# Editing a nanobody against a Rickettsiales 8-oxo-dGTP diphosphatase

The starting design was a nanobody modelled across strands and a neighboring helix of an 8-oxo-dGTP diphosphatase from unclassified Rickettsiales. All structures and outcomes here were computed, and none was checked by experiment.

Target sequence: MNVAAAILIYNDKILGFKRKPSKNKYTSCKYEFPGGKVKKNEKIQDTLRREIKEELDLDLGKTTLFFQNDYTYPEFSVSLHFYISRLNKLNFSLKEHIEFKTLEVKDLRTVDWLLADYPVIKYIEGNTSLLKELI

Starting nanobody: QVQLVESGGGLVQAGGSLRLSCAASRSVSRIWVQGWYRQAPGKQRELVADIYSNGVTVYADSVKGRFTIARDNAKNTAYLQMNSLKPEDTAVYYCNALYMDDEPEDLWGQGTQVTVSS

In silico complex, binder last:
């Protein structure tokens, strides 16, 4: 299964989005980078734009592949494709999430992320210079 | 419980080389990132190099081109080849791994002294 996710940057801070409560202990109330499953015959960047529009009512500008990794849950495996995109303003709507935060890199570990996002969190922490160059 | 077993290090003259080793105490598939941080006296711990399970590597700017990280996935062992060593590389080098079961956990080795004499 392939997933596209957006690392949204605003004023050099990283946006995290808190998921709604649910019965799934792995996802309930965890922070995430918004995105979703790639549909059959859909290009990954088209998935990204569709999911972000659905979840945030936001039209993304330029997107750049930043990081990719695989993660295995007990029931399935996922290939995660993280794209970075800069926002000039916070003019989106939370259509599926209950809150968002703008976080400095040093503060990323102050919230609980989806487990599958921790490799990219560690990648961000180790690549702050590259992150600034790409945005 | 997974532990990181470190080896290598020591005293070397400037321009010399050292190779650090970091092995997981048992073979596990839940180590997603493995690498080294270092801490010199009076300074904060800083990332030196990481290697990800997908083969991506990250290096601090100060070591790019001189240090090479690699991993033997069958042995859950990472290696840091340190070439063209400088006195500024003198530090305690800590192996680190991102281990993920139900929760993320940073595993740390006990540290290995690297001393580069001028």
């Amino acid at each position: 299964m392939n997933v596209a996710a957006a690392i949204l940057i605003y004023n050099d801070k990283i946006l995290g989005f808190k998921r709604k409560p649910s019965k799934n202990k792995y996802t309930s109330c965890k922070y995430e980078f918004p995105g979703g499953k790639v549909k059959k015959n859909e290009k990954i960047q088209d998935t990204l734009r569709r999911e972000i529009k659905e979840e945030l009512d936001l039209d993304l500008g330029k997107t750049t592949l930043f990081f990719q990794n695989d993660y295995t849950y007990p029931e399935f495996s996922v290939s995660l494709h993280f794209y970075i995109s800069r926002l000039n303003k916070l003019n989106f709507s939370l259509k599926e999430h209950i809150e968002f935060k703008t976080l400095e890199v040093k503060d990323l570990r102050t919230v609980d992320w989806l487990l599958a996002d921790y490799p990219v969190i560690k990648y961000i922490e180790g690549n702050t210079s590259l992150l600034k160059e790409l945005i | 419980q997974v532990q990181l077993v470190e080896s290598g290090g020591g005293l070397v003259q400037a321009g010399g080389s050292l190779r650090l080793s970091c092995a997981a105490s048992r073979s596990v598939s839940r180590i997603w990132v493995q690498g080294w941080y270092r801490q010199a006296p009076g300074k904060q711990r800083e990332l030196v190099a990481d290697i990800y399970s997908n083969g991506v590597t990250v290096y601090a700017d100060s070591v790019k081109g001189r240090f090479t990280i690699a991993r033997d996935n069958a042995k859950n062992t990472a290696y840091l080849q340190m070439n063209s060593l400088k006195p500024e590389d003198t530090a305690v080098y800590y192996c680190n791994a991102l281990y993920m079961d139900d929760e993320p956990e940073d595993l740390w080795g006990q540290g290995t002294q690297v001393t580069v004499s001028s």

Numbering is sequential along each chain and follows no antibody scheme.

In the binder's CDR1, R30 hydrogen-bonded to the backbone of target T72, and W32 lay against target D70, Y71 and P119. CDR2 covered target F67 and Y123. In CDR3, L98, M100 and P104 together spanned target L115, Y118 and P119, while D106 formed a salt bridge with target R109. Binder V33 touched target K122, which hydrogen-bonded to binder Y37 and N96.

## Round 1: V56L

V56L in CDR2 left predicted affinity about unchanged, and the starting design remained the incumbent. Valine had rested on target Y123; the longer leucine also reached F67, but the added hydrophobic contact brought no evident benefit.

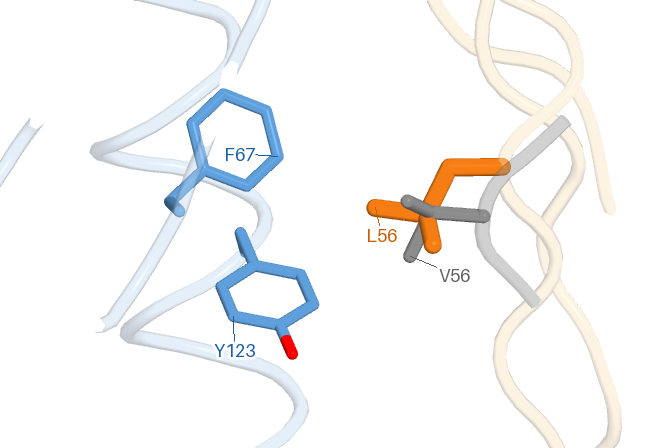
V56L beside target F67 and Y123, with the old side chain gray, the new one orange and target residues blue. Throughout, dashed lines are the polar contacts of just the one model drawn; the discussion ignores those that don't recur across predictions.

## Round 2: N54Y

N54Y in CDR2 was strongly disfavored by the calculation. Asparagine had hydrogen-bonded to the backbone of target Q68, on a strand. The variant could not be placed reliably, perhaps because a bulky ring could not reproduce the short amide's bond.

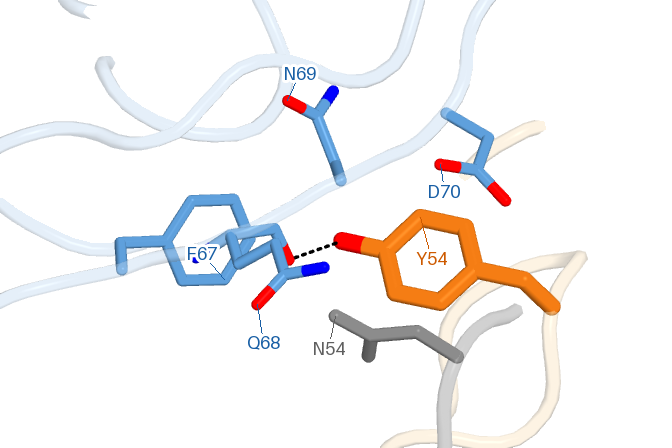
N54Y with target F67, Q68, N69 and D70.

## Round 3: Y52I

With Y52I, also in CDR2, the design underperformed badly in silico. Tyrosine had lain against target F67 and Y123 and hydrogen-bonded to the Y123 backbone. Isoleucine offers neither ring nor hydroxyl, which may explain why no convincing binding mode emerged.

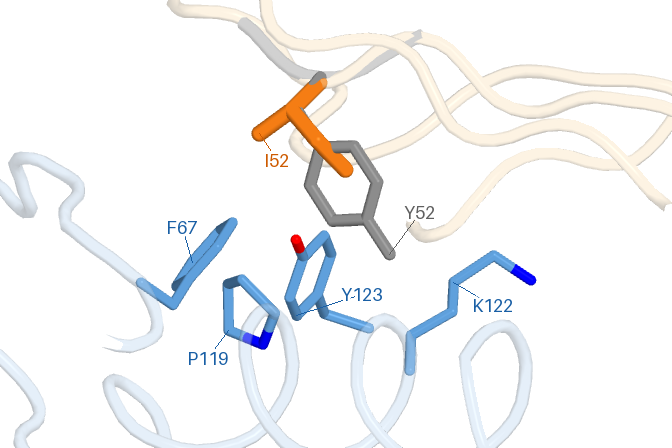
Y52I laid onto the incumbent's pose, with target F67, P119, K122 and Y123.

## Round 4: V33R

Predicted affinity was far lower after V33R in CDR1. Valine had touched target K122, so arginine plausibly brought both bulk and a like charge to that lysine, although the variant's placement was uncertain.

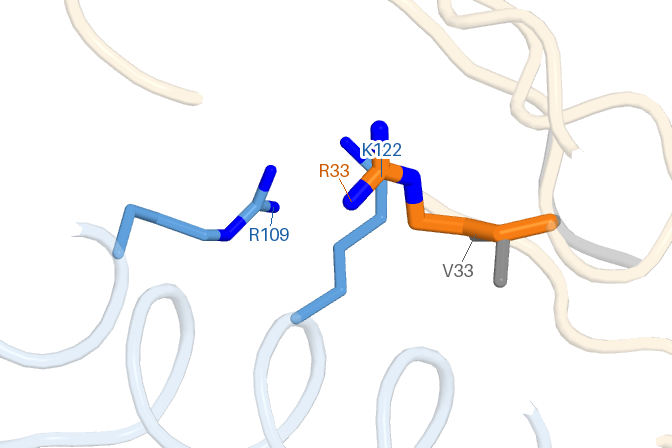
V33R laid onto the incumbent's pose, with target R109 and K122.

## Round 5: Y52F+N54K

Y52F+N54K was markedly inferior by the score. The pair removed the hydroxyl and amide that suited CDR2 to bonding with the target backbone at Y123 and Q68. The model settled on no trustworthy arrangement, and the two effects could not be separated.

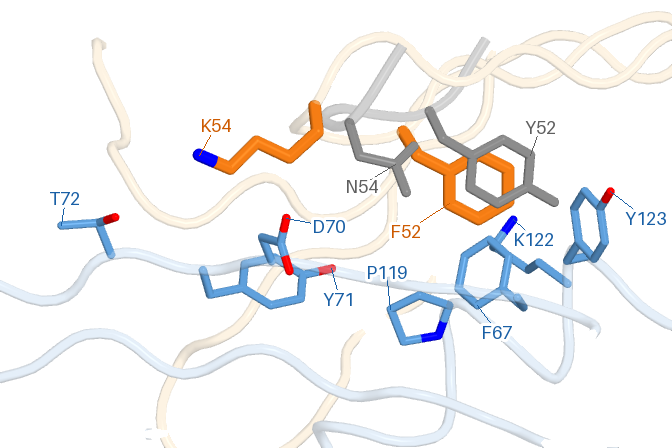
Y52F+N54K with target F67, D70, Y71, T72, P119, K122 and Y123.

## Round 6: N54V

The calculation heavily disfavored N54V. Valine is close to asparagine in size, but its side chain cannot hydrogen-bond to target Q68, and the complex was poorly defined. Together with N54Y, this suggested that the position needed the amide's polarity or backbone preferences, beyond simply being small.

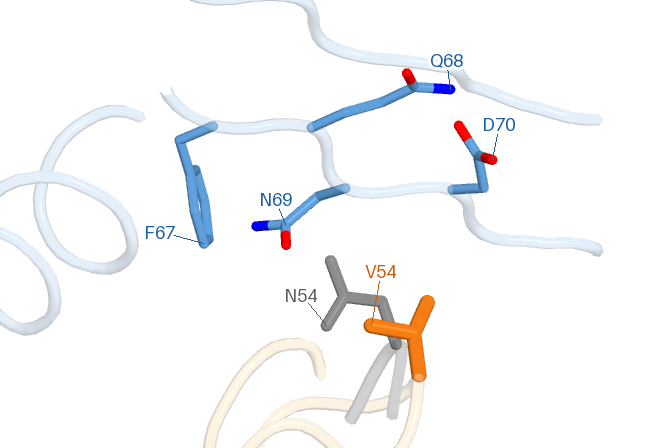
N54V with target F67, Q68, N69 and D70.

## Round 7: V33S

V33S outperformed the starting design by a wide margin in silico and became the incumbent. Where valine had only leaned on target K122, serine hydrogen-bonded to it. Binder D50 gained a salt bridge to the same lysine and binder Y52 came against it, while framework Y37 lost its bond there. Binder W32 also reached target N69. The small hydroxyl side chain probably let the lysine settle among better partners: polar groups for its charged tip and a ring for its hydrocarbon stem.

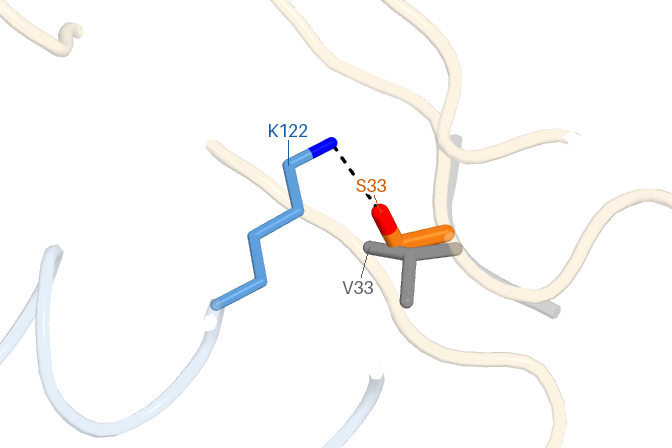
V33S with target K122.

## Round 8: S33E+A97Y

Against the new incumbent, S33E+A97Y had much lower predicted affinity. Binder S33 had bonded to target K122, which A97 in CDR3 only grazed. Glutamate might have paired with the lysine, yet no dependable complex resulted. Either enlarged side chain could have crowded the site.

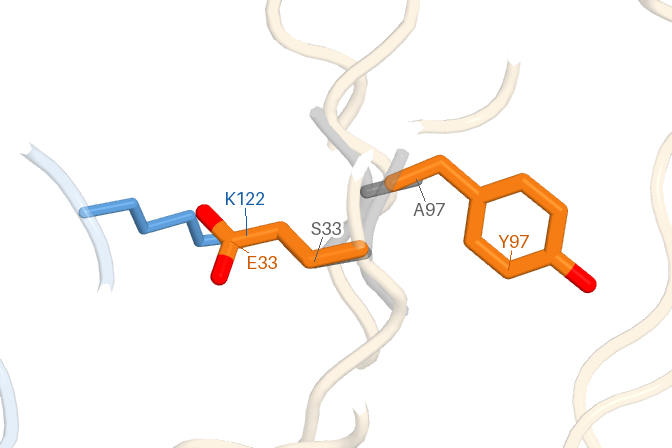
S33E+A97Y laid onto the incumbent's pose, with target K122.

## Round 9: Y52F+N54D

Y52F+N54D was far inferior by the score. Phenylalanine stayed against target F67 and Y123 and met P119, but the bonds to the K122 and Y123 backbone vanished. Aspartate lost the bond to target Q68 and found no stable partner. The binder shifted, its Y37 now bonding to target R109. Aromatic packing apparently did not suffice to hold CDR2 in place, though neither edit was isolated.

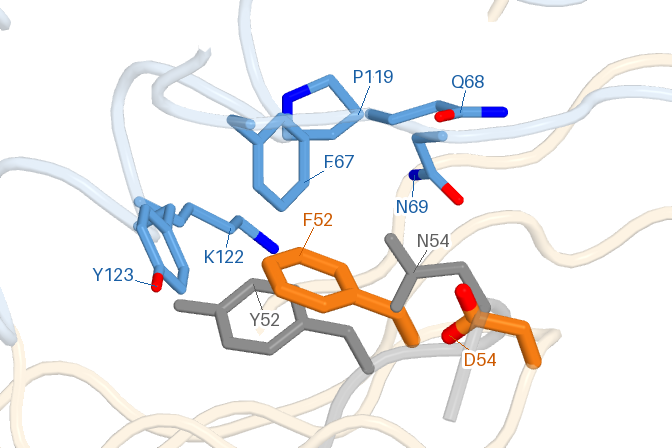
Y52F+N54D with target F67, Q68, N69, P119, K122 and Y123.

## Round 10: L98E

L98E in CDR3 underperformed severely in silico. Leucine had nestled against target Y118, P119 and K122. The variant's position was unresolved; burying a carboxylate on that largely nonpolar helical surface probably cost more than the nearby lysine could repay.

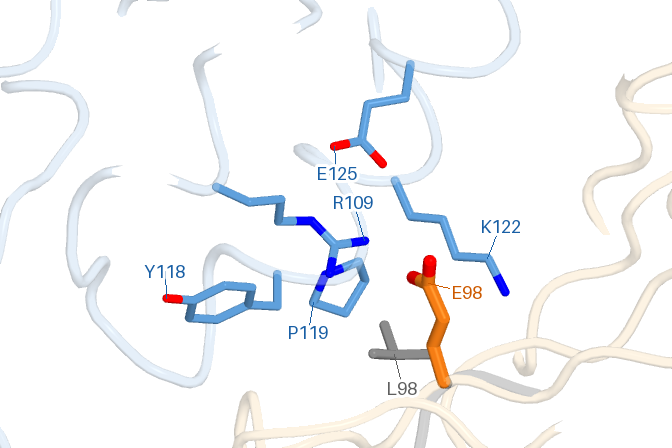
L98E laid onto the incumbent's pose, with target R109, Y118, P119, K122 and E125.

## Round 11: W32K+M100V

The calculation was roughly indifferent to W32K+M100V, so the incumbent stayed. In CDR1, lysine exchanged tryptophan's contacts with target N69, D70, Y71 and P119 for L115. In CDR3, methionine had covered target Y71, L115 and P119, whereas valine merely brushed L115. Neither large side chain seemed essential.

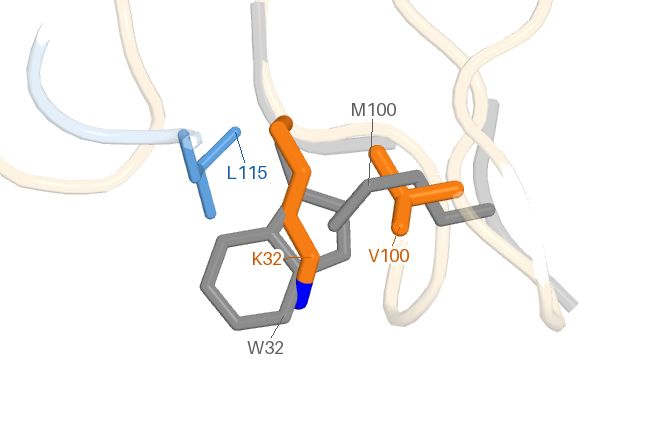
W32K+M100V with target L115, the incumbent laid onto the new pose.

## Round 12: N96W

N96W in CDR3 gave far lower predicted affinity. Asparagine had hydrogen-bonded to target K122. Tryptophan lacks the amide oxygen and is much larger, so it likely disrupted the lysine's polar surroundings, but no credible complex was available to show this.

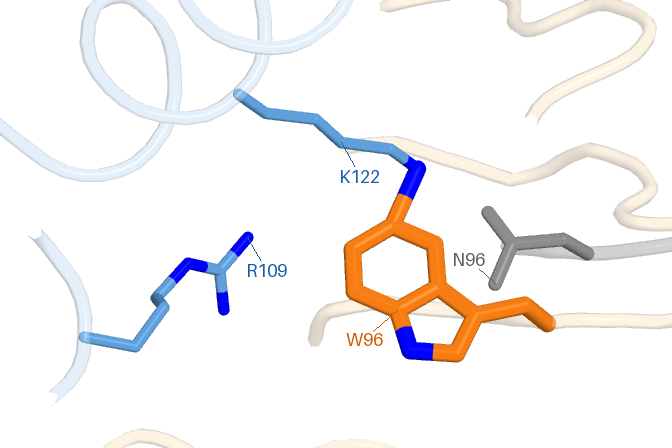
N96W with target R109 and K122.

## Round 13: Y52N+L98F

Y52N+L98F was sharply disfavored by the calculation. It removed the ring that met target F67, K122 and Y123 and enlarged the side chain facing target Y118 and P119. The binder's orientation became uncertain, and either edit could have been responsible.

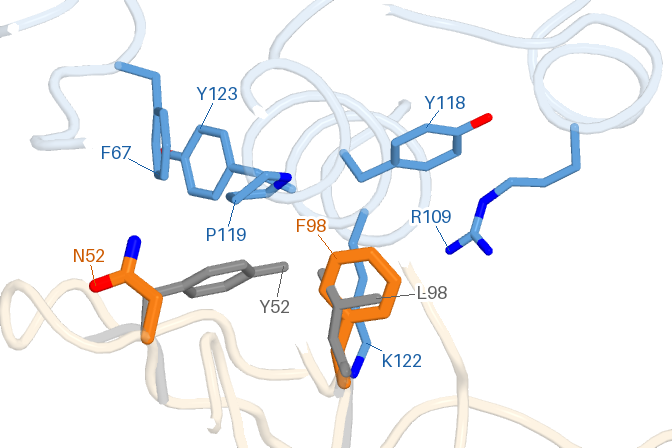
Y52N+L98F laid onto the incumbent's pose, with target F67, R109, Y118, P119, K122 and Y123.

## Round 14: E105T

By the score, E105T in CDR3 was greatly inferior. Glutamate had made no persistent contact with the target, yet the variant could not be positioned with confidence. The contacts did not explain the loss.

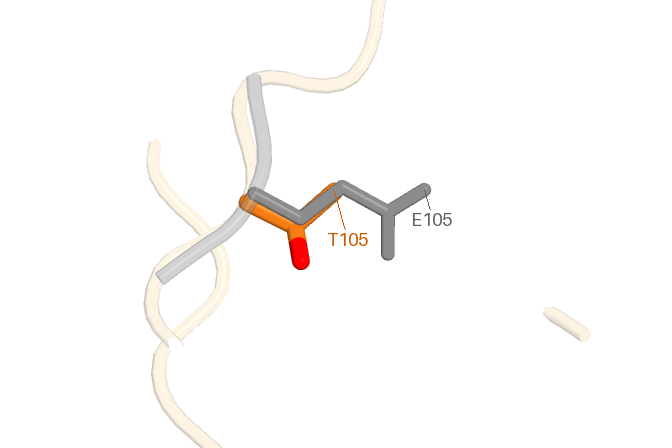
E105T, with no target residue near enough to be drawn.

## Round 15: W32Y

Predicted affinity was higher with W32Y, which joined V33S in the incumbent. Tyrosine kept tryptophan's contacts with target Y71 and P119 and gave up N69 and D70, while binder M100 gained contact with target Y118. The smaller ring may have fitted more comfortably between strand and helix.

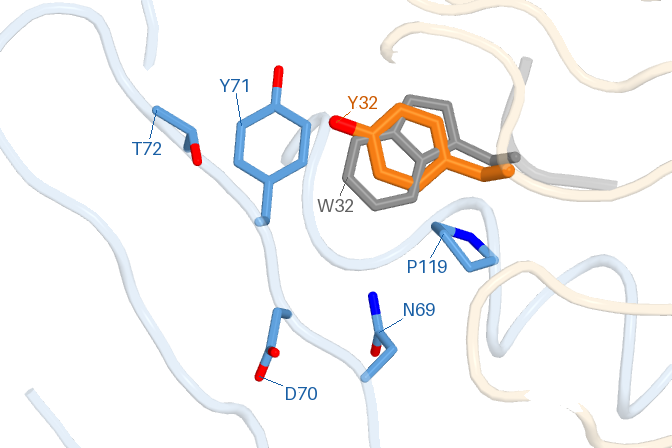
W32Y with target N69, D70, Y71, T72 and P119.

## Round 16: V58I+M100V

V58I+M100V underperformed the incumbent in silico. In CDR2, V58 had touched target Y123 and N127; isoleucine met F67, P119, K122 and Y123 as the binder shifted. Binder V100 retained only target L115. Binder Y32 left target P119 for L115, and binder Y52 lost target F67. The displacement may have outweighed the new packing, but could not be assigned to either edit.

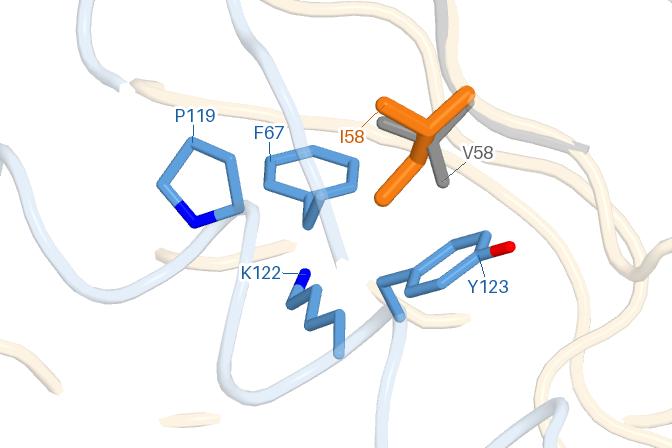
V58I with target F67, P119, K122 and Y123, the incumbent laid onto the new pose.

## Round 17: P104V

The calculation strongly disfavored P104V in CDR3. Valine touched target L115 and Y118 just as proline had, but the binder moved. Its Y32 left target P119, and target K122 lost its packing with binder S33 and its backbone bond with binder Y52. New bonds from binder Y37 to target R109 and E125 did not compensate. Proline's rigid ring had probably helped shape the loop.

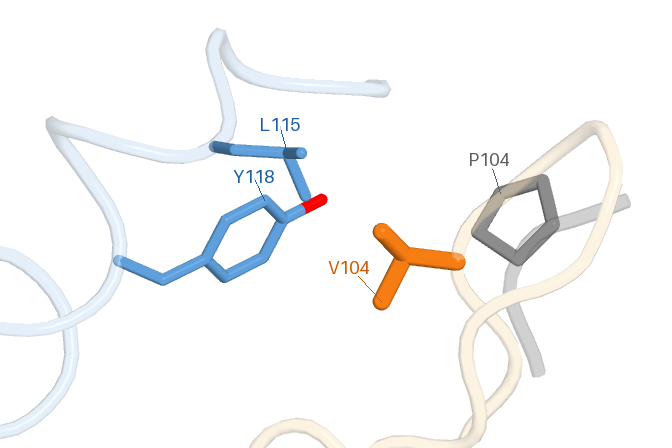
P104V with target L115 and Y118, the incumbent laid onto the new pose.

## Round 18: M100V+E103R

M100V+E103R in CDR3 was superior by the score, and both edits were kept. Valine held target Y71 and L115 but released Y118 and P119; arginine, like glutamate, only skimmed L115. Binder D106 gained a salt bridge to target K122, and binder R30 regained its bond to the target T72 backbone. Packing was lost between binder S33 and target K122, and between binder P104 and target L115. The charge reversal may have rearranged this acidic loop, but neither edit was tested alone.

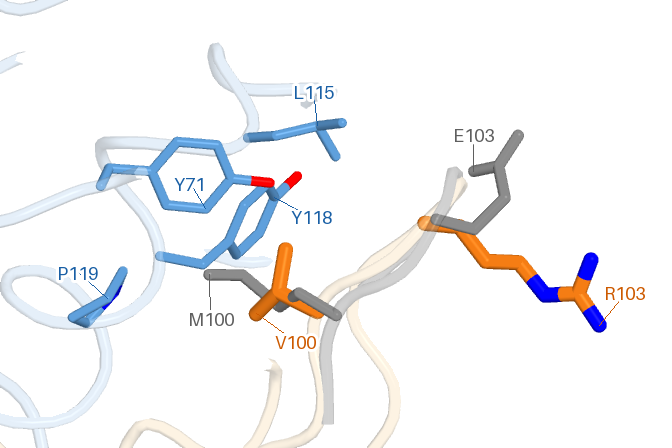
M100V+E103R with target Y71, L115, Y118 and P119.

## The resulting design

The overall best design carried W32Y+V33S+M100V+E103R. Its predicted affinity was far higher than the starting design's, and its interface was confidently modelled.

Final nanobody: QVQLVESGGGLVQAGGSLRLSCAASRSVSRIYSQGWYRQAPGKQRELVADIYSNGVTVYADSVKGRFTIARDNAKNTAYLQMNSLKPEDTAVYYCNALYVDDRPEDLWGQGTQVTVSS

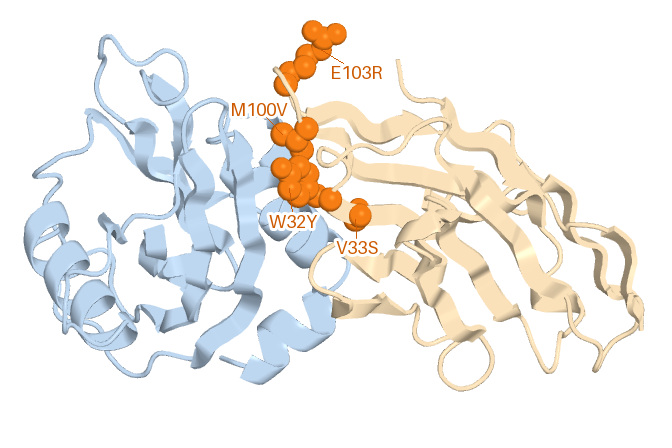
The whole final complex, with the target pale blue, the binder pale orange and side chains that differ from the start as orange spheres.

## What this target wants from a binder

The predictions favored a polar nest around target K122: a small hydrogen-bonding serine at binder position 33, an amide at 96, and carboxylates at 50 and 106, the last also pairing with target R109. They favored binder Y52, which combined aromatic packing with bonds to the target backbone, and binder N54 and R30 bonded along a target strand. On the nonpolar surface formed by target Y71, L115, Y118 and P119, the preferred binder residues were tyrosine at 32, leucine at 98 and proline at 104. Position 56 tolerated leucine, while valine at 100 fared differently in different combinations.

The calculation disfavored long or bulky replacements beside target K122, a carboxylate at binder 98, and every variant that replaced binder Y52 or N54. It also favored leaving binder P104 and E105 alone, although their direct contacts gave little warning of their importance.